Scientist: The target is a VOC domain-containing protein: MLHHISFGVSNIERAATFYDAALAPLGYIRVWEDLRPGEMDQAVGYGIAGGGDKLALKFCPEGQRPPGPGFHLALAAPSKQGVVDFYEEAIEHGGTGNGSPGLRPHYGPHYFAAFVIDPDGHHIEAVFNSPD

The starting minibinder is: ARTYYLYDIELNPDGYYDLVVEDDDGNLYNVEVDAETGEIVSVEKNYTGDVDKSGWAEVELEIDELQ

Predicted starting complex, target first:
Amino acid sequence: MLHHISFGVSNIERAATFYDAALAPLGYIRVWEDLRPGEMDQAVGYGIAGGGDKLALKFCPEGQRPPGPGFHLALAAPSKQGVVDFYEEAIEHGGTGNGSPGLRPHYGPHYFAAFVIDPDGHHIEAVFNSPD
Amino acid sequence: ARTYYLYDIELNPDGYYDLVVEDDDGNLYNVEVDAETGEIVSVEKNYTGDVDKSGWAEVELEIDELQ
């Protein structure tokens, strides 16, 4: 069973602000947090309300190098609009566009996705892959 | 459940993640996960070692036993 993936972030307050905004259109919220300024073991977890976390941010003040450019985390969106909103919120909150919302036919006729890079360099995709 | 270094993750068109992970002993594994359910459907030891380790994430996996 895959429980969750953790990203190392150098500024956990900034990263949490980014993911609060970017993941909300996908239905994700903070499901837990352990934010204690000045301490090393800080983290925050995101998931669907009433569930466990799917993505965690782990405070790494010396910097954890993000995985290379072929790595990206794909998150399910509830709609095409959720994909569009994810992309726009991410860019508004310090992310970088890495593939605007649109169909990706090589993944299937209904694969609608957007790609962003978070402020620490992690590659994130939101995807809606259902007939309308 | 144990924490592994995650070096690569790819979502295949059939709805599975292909992960490349490393345990505490330095063993590499190719893990296939159902992206919708989170269920691990295969685990194979990676003997090639041909993976870029210059950057990583972490993943928490519950694998019953490695063969």
């Amino acid at each position: 069973m895959l429980h969750h993936i953790s990203f190392g972030v150098s500024n956990i307050e900034r990263a949490a602000t980014f993911y609060d905004a970017a993941l909300a259109p996908l239905g994700y919220i903070r499901v837990w947090e352990d934010l204690r300024p000045g301490e090393m073991d800080q983290a925050v977890g995101y998931g669907i309300a009433g569930g466990g976390d799917k993505l965690a941010l782990k405070f790494c003040p010396e910097g954890q190098r993000p995985p290379g450019p072929g790595f990206h985390l794909a998150l399910a969106a509830p709609s095409k609009q959720g994909v569009v909103d994810f992309y726009e919120e991410a860019i508004e909150h310090g992310g970088t566009g890495n593939g605007s919302p649109g169909l990706r036919p090589h993944y299937g006729p209904h694969y609608f996705a957007a790609f962003v890079i978070d402020p620490d360099g992690h590659h994130i995709e939101a995807v809606f892959n259902s007939p309308d | 459940a144990r924490t592994y270094y995650l070096y690569d993750i790819e979502l295949n068109p059939d709805g599975y993640y292909d992960l490349v992970v490393e345990d505490d002993d330095g063993n590499l594994y190719n893990v296939e996960v159902d992206a919708e359910t989170g269920e691990i459907v295969s685990v194979e030891k990676n003997y090639t070692g041909d993976v870029d380790k210059s950057g990583w994430a972490e993943v928490e996996l519950e694998i019953d036993e490695l063969q």

Colleague: All structures and binding outcomes here are computed predictions, and none has been measured.

Scientist: Would the S54->W mutant outcompete the starting binder for the target?

Colleague: No, it is predicted to lose. Binder loop residue S54 only grazes target R65, and with tryptophan there is no reliable bound arrangement. The loop may not accommodate so large a ring.

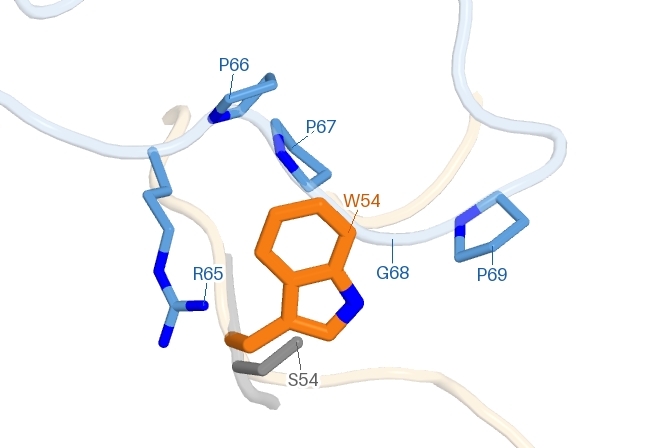
S54->W near target R65 to P69, with the old side chain gray, the new one orange and target residues blue. Throughout, dashed lines are the polar contacts of just the one model drawn; the text follows the consensus of the predictions, so the two can differ.

Scientist: Is W56->Y tolerated without loss of affinity?

Colleague: Yes, and predicted affinity improves greatly, making this the running best. Either ring in this binder loop rests against target Q64, while the backbone hydrogen-bonds to target Q64 and R65. Binder A57 now also touches target F71, so the smaller ring may let the neighboring strand settle more closely.

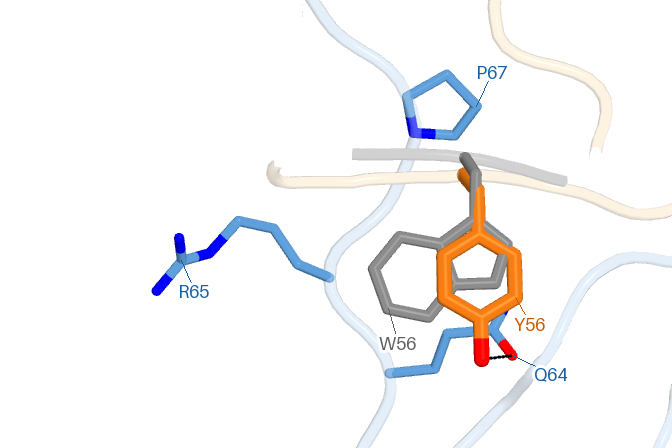
W56->Y beside target Q64, R65 and P67.

Scientist: I'm worried G38->M/A57->W might wreck binding. Should I be?

Colleague: Yes, binding is predicted to worsen sharply. Binder M38 keeps the loop's backbone hydrogen bond with target L2 and adds packing there. Binder W57 retains alanine's contacts with target F7 and F71, reaches I5, P67 and L73, and hydrogen-bonds to H122. However, binder Y56 stops packing against target Q64. The added bulk may distort the fit, though neither mutation can be blamed alone.

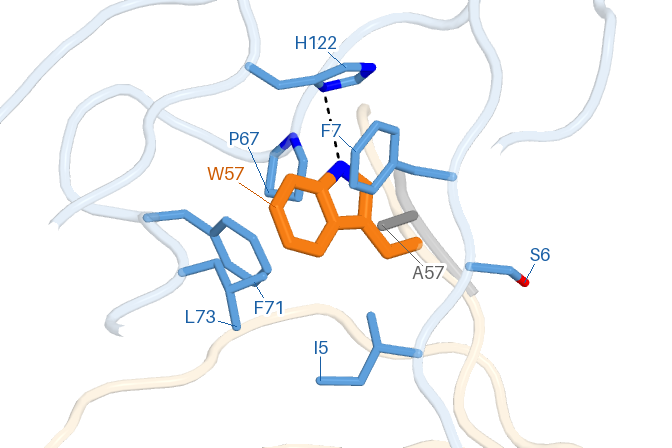
A57->W among target I5, F7, P67, F71, L73 and H122.

Scientist: What is the net effect of A1->S/E58->D?

Colleague: A net gain in predicted binding, so both join Y56 in the running best. Binder residue 1 just brushes target H3 either way. Binder D58 keeps the strand's backbone hydrogen bond with target S6 and its salt bridge to target K58, while binder Y17 gains packing against target A74. The shorter acid might hold the salt bridge with less flexibility, but its contribution isn't isolated.

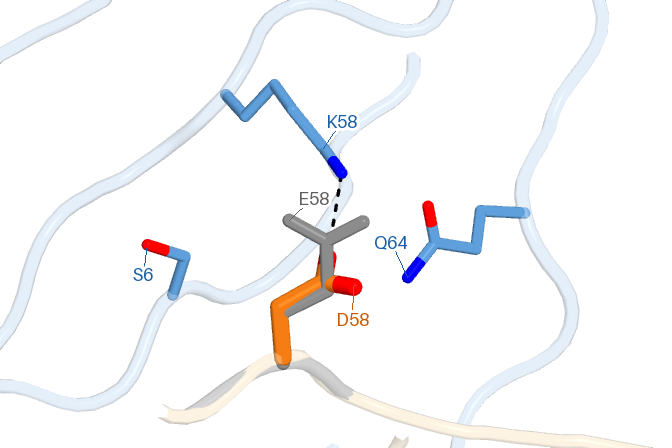
Binder E58->D beside target S6, K58 and Q64.

Scientist: Would I40->E outcompete the running best?

Colleague: No, it is expected to lose badly. Binder loop residue I40 lies against target M1. Glutamate trades that packing for a hydrogen bond to M1's backbone, and binder Y17 loses its packing with target A74. A polar bond apparently cannot replace the hydrophobic contact.

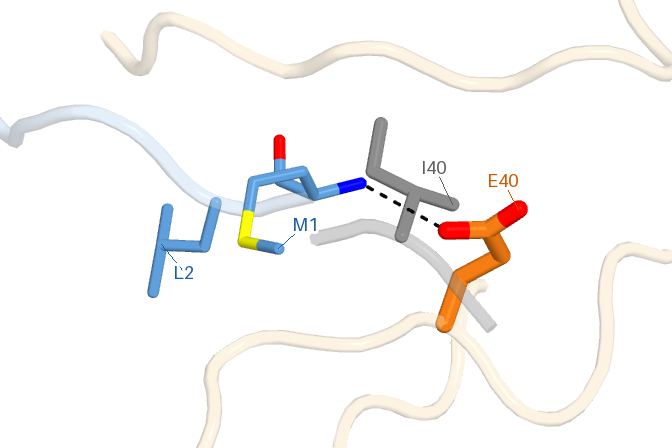
I40->E next to target M1 and L2.

Scientist: Is G55->S tolerated?

Colleague: No, much of the predicted affinity is lost. Binder G55 skims target R65, P66 and P67, and the serine mutant has no convincing placement. This binder loop may need backbone angles that favor glycine, or lack room for a side chain.

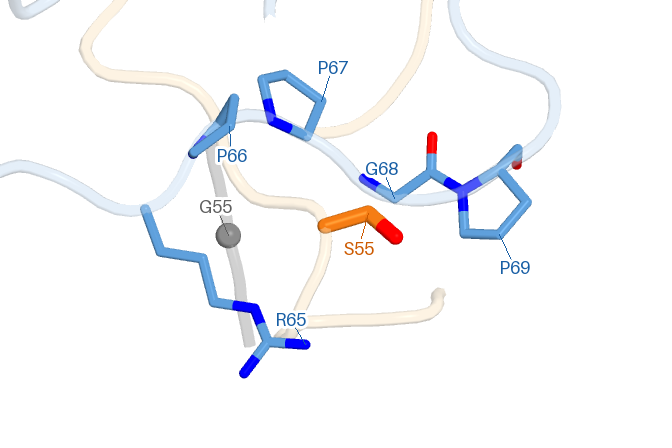
G55->S overlaid on the earlier design's pose, near target R65 to P69.

Scientist: Should I worry about Y7->A?

Colleague: Yes, modelled binding is far weaker. Either residue in the binder's first strand has only glancing contact with target P67 and F71. Elsewhere, binder A57 loses target F7, while binder Y56 picks up target F7, G8 and K58. That rearrangement suggests binder Y7 supports the shape of the binding surface.

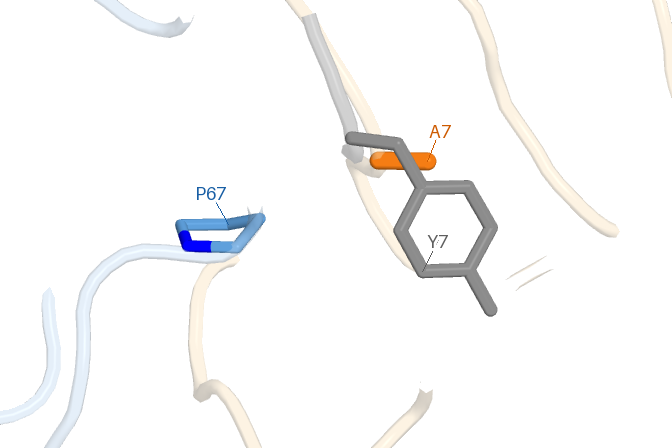
Y7->A near target P67.

Scientist: What does I9->L do to binding overall?

Colleague: No net effect is predicted, so the binder keeps I9. Both isomers sit against target F71 and L73 and share a backbone hydrogen bond with target H72. Leucine adds packing with H72, and binder A57 reaches target P67, without evident benefit. Either hydrophobic shape seems to serve this strand position.

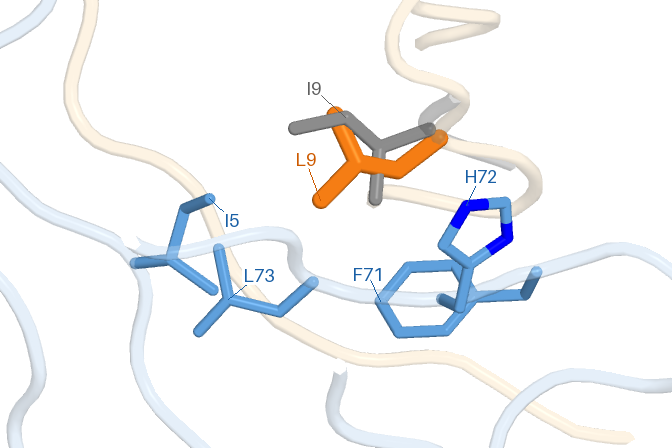
I9->L among target I5, F71, H72 and L73.

Scientist: Would D8->A/S54->N beat the running best?

Colleague: No, it is predicted to fall far behind, with no dependable binding mode. Binder D8 hydrogen-bonds to the backbone of target F71, which alanine's side chain cannot do. Asparagine also enlarges binder position 54, near target R65. Either change could be responsible.

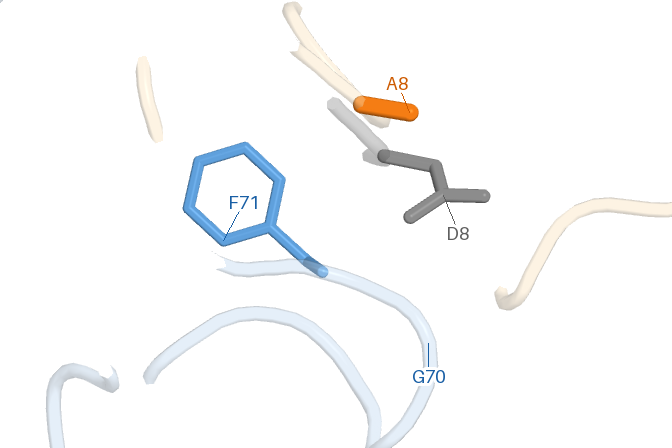
D8->A beside target G70 and F71.

Scientist: Can the binder take E10->K/A57->Q without losing affinity?

Colleague: No, computed affinity drops steeply, and the mutant's placement is uncertain. Binder E10 ordinarily leans on target H72, and binder A57 on target F7 and F71. Reversing a charge or putting a long polar group against those phenylalanines could each hurt.

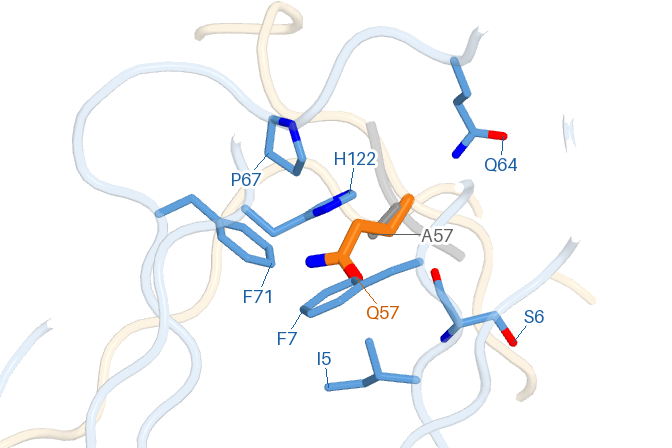
A57->Q overlaid on the earlier design's pose, near target F7, P67, F71 and H122.

Scientist: Might A57->S on its own wreck binding?

Colleague: Yes, binding is predicted to suffer severely, with no trustworthy complex. Binder A57 tucks its methyl against target F7 and F71. Serine is barely larger, so the likely problem is a hydroxyl in nonpolar surroundings.

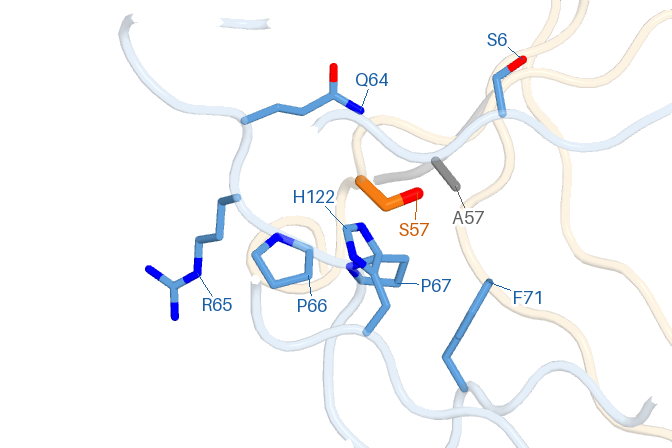
A57->S overlaid on the earlier design's pose, near target S6, P67, F71 and H122.

Scientist: What is the net effect of P13->M/G38->V?

Colleague: A large net loss in predicted binding. Binder residue 13 still meets target Y107, and binder residue 38 keeps its backbone bond with target L2. Binder Y17 loses packing against target A74, which hardly explains so large a drop. Proline and glycine may each help shape their loops.

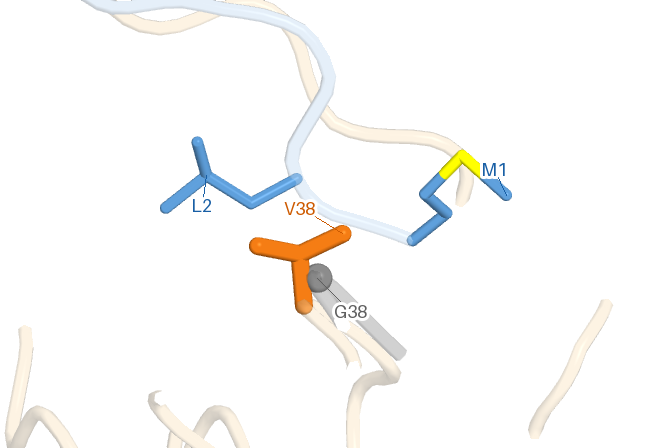
G38->V beside target M1 and L2.

Scientist: Would S54->D outcompete the running best?

Colleague: No, it is expected to lose by a wide margin. An acid near target R65 sounds attractive, yet serine's faint contact gives way to no clear bound structure. Tryptophan, asparagine and aspartate are all larger, so serine may suit this binder loop's geometry. The contacts don't settle it.

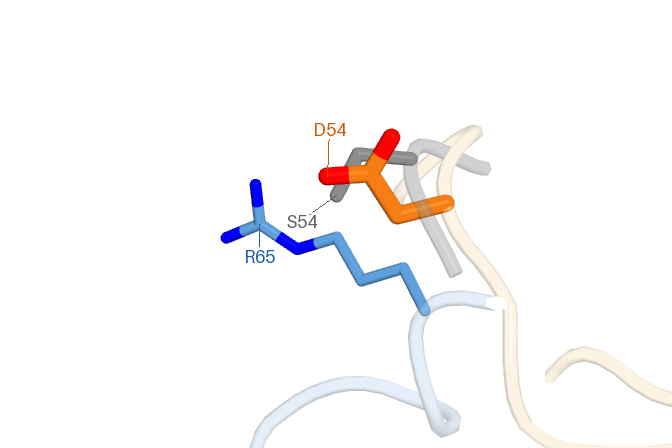
S54->D overlaid on the earlier design's pose, near target R65.

Scientist: Is E10->W/G55->A tolerated?

Colleague: No, predicted affinity falls heavily, and no credible complex emerges. Tryptophan adds bulk where binder E10 meets target H72, and alanine adds a methyl where binder G55 passes target R65 to P67. This fits a need for glycine, as G55->S suggests, although tryptophan could contribute.

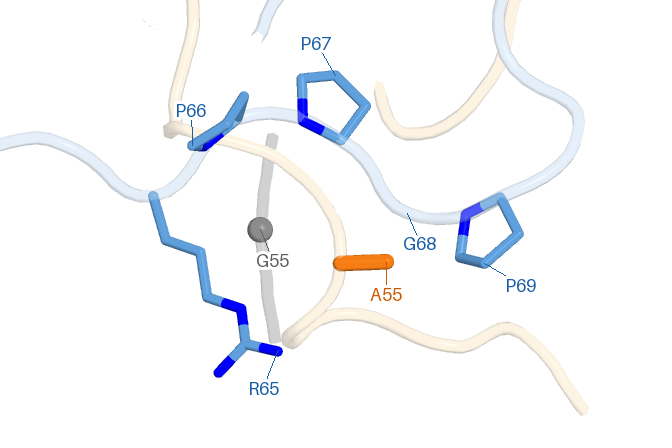
G55->A overlaid on the earlier design's pose, near target R65 to P69.

Scientist: Should I be concerned about L11->I?

Colleague: Yes, binding is predicted to be much worse. Binder L11 nestles against target A74, whereas isoleucine merely grazes target H72 and Y111. Along the same binder strand, D8 loses its hydrogen bond to target F71, and I9 its packing with target L73. Branching closer to the backbone may displace the strand.

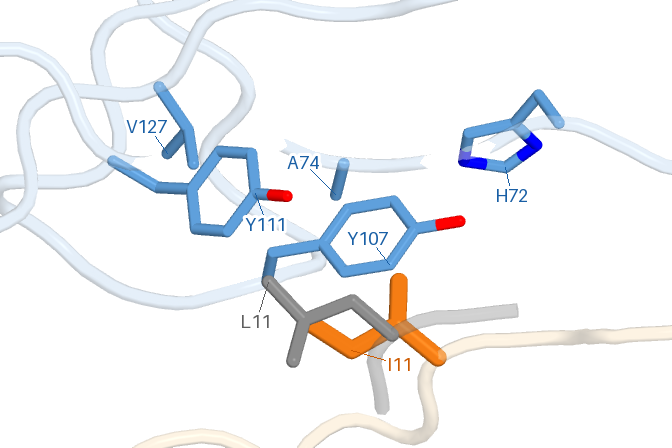
L11->I among target H72, A74, Y107, Y111 and V127.

Scientist: How does V59->A affect binding on balance?

Colleague: It brings a large predicted loss. Binder V59 reaches from its strand to target L2 and I5, and the alanine mutant cannot be placed reliably. A methyl is probably too short to fill that hydrophobic space.

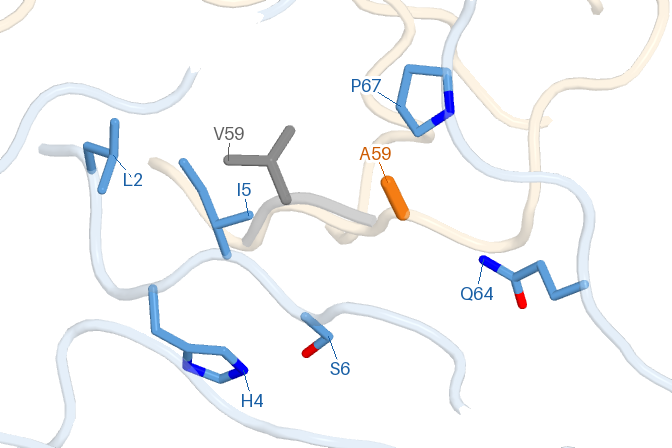
V59->A overlaid on the earlier design's pose, near target L2, H4, I5 and S6.

Scientist: Would E62->D outcompete the running best?

Colleague: Plausibly not; the predictions look evenly matched, so the binder keeps E62. Aspartate preserves the backbone bond with target M1 but drops the hydrogen bond to target H3, while binder Y17 gains contact with target L73. The bond to H3 appears dispensable.

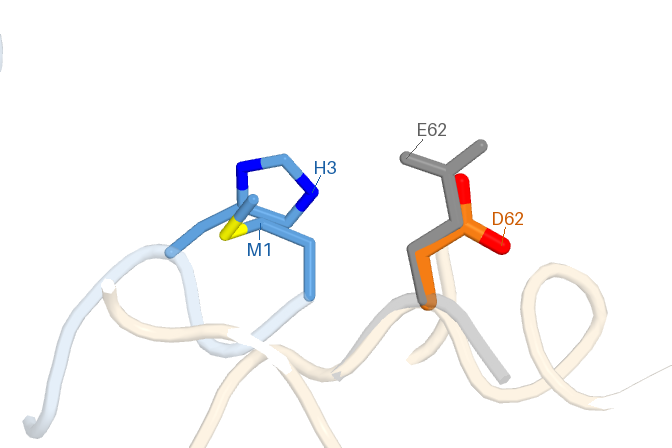
E62->D beside target M1 and H3.

Scientist: Which design is best overall?

Colleague: The one carrying A1->S/W56->Y/E58->D, predicted to bind far better than the start: SRTYYLYDIELNPDGYYDLVVEDDDGNLYNVEVDAETGEIVSVEKNYTGDVDKSGYADVELEIDELQ

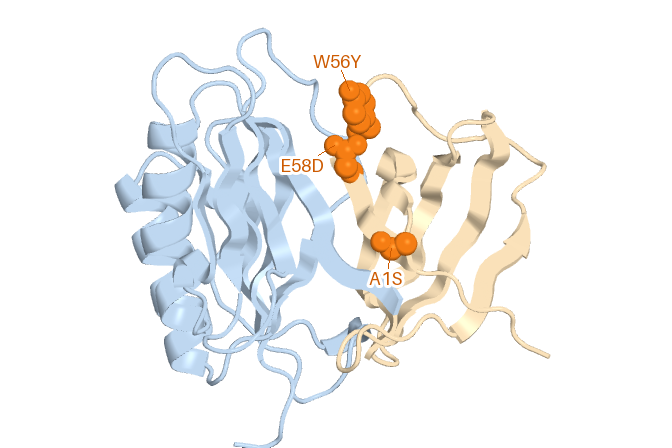
The final complex, with the target pale blue, the binder pale orange and the side chains changed by A1->S/W56->Y/E58->D as orange spheres.

Scientist: What does this target want from a binder?

Colleague: The predictions favor binder strands that pair with the target's backbone: D58, E60 and E62 along target M1 to S6, and I9 at target H72. Hydrophobic side chains fill in around them. On the binder, that means isoleucine or leucine at 9 against target F71 and L73, leucine at 11 against target A74, isoleucine at 40 against target M1, alanine at 57 against target F7 and F71, and valine at 59 against target L2 and I5.

They also favor tyrosine over tryptophan at binder 56, beside target Q64. The best design keeps an acid at binder 58 facing target K58, though aspartate's advantage appears only alongside A1->S.

They disfavor polar replacements at binder 40 or 57, trimming binder Y7 or V59, isoleucine at binder 11, and enlarging binder S54 or G55. Even residues that scarcely meet the target can matter to predicted binding, probably by holding the interface in shape.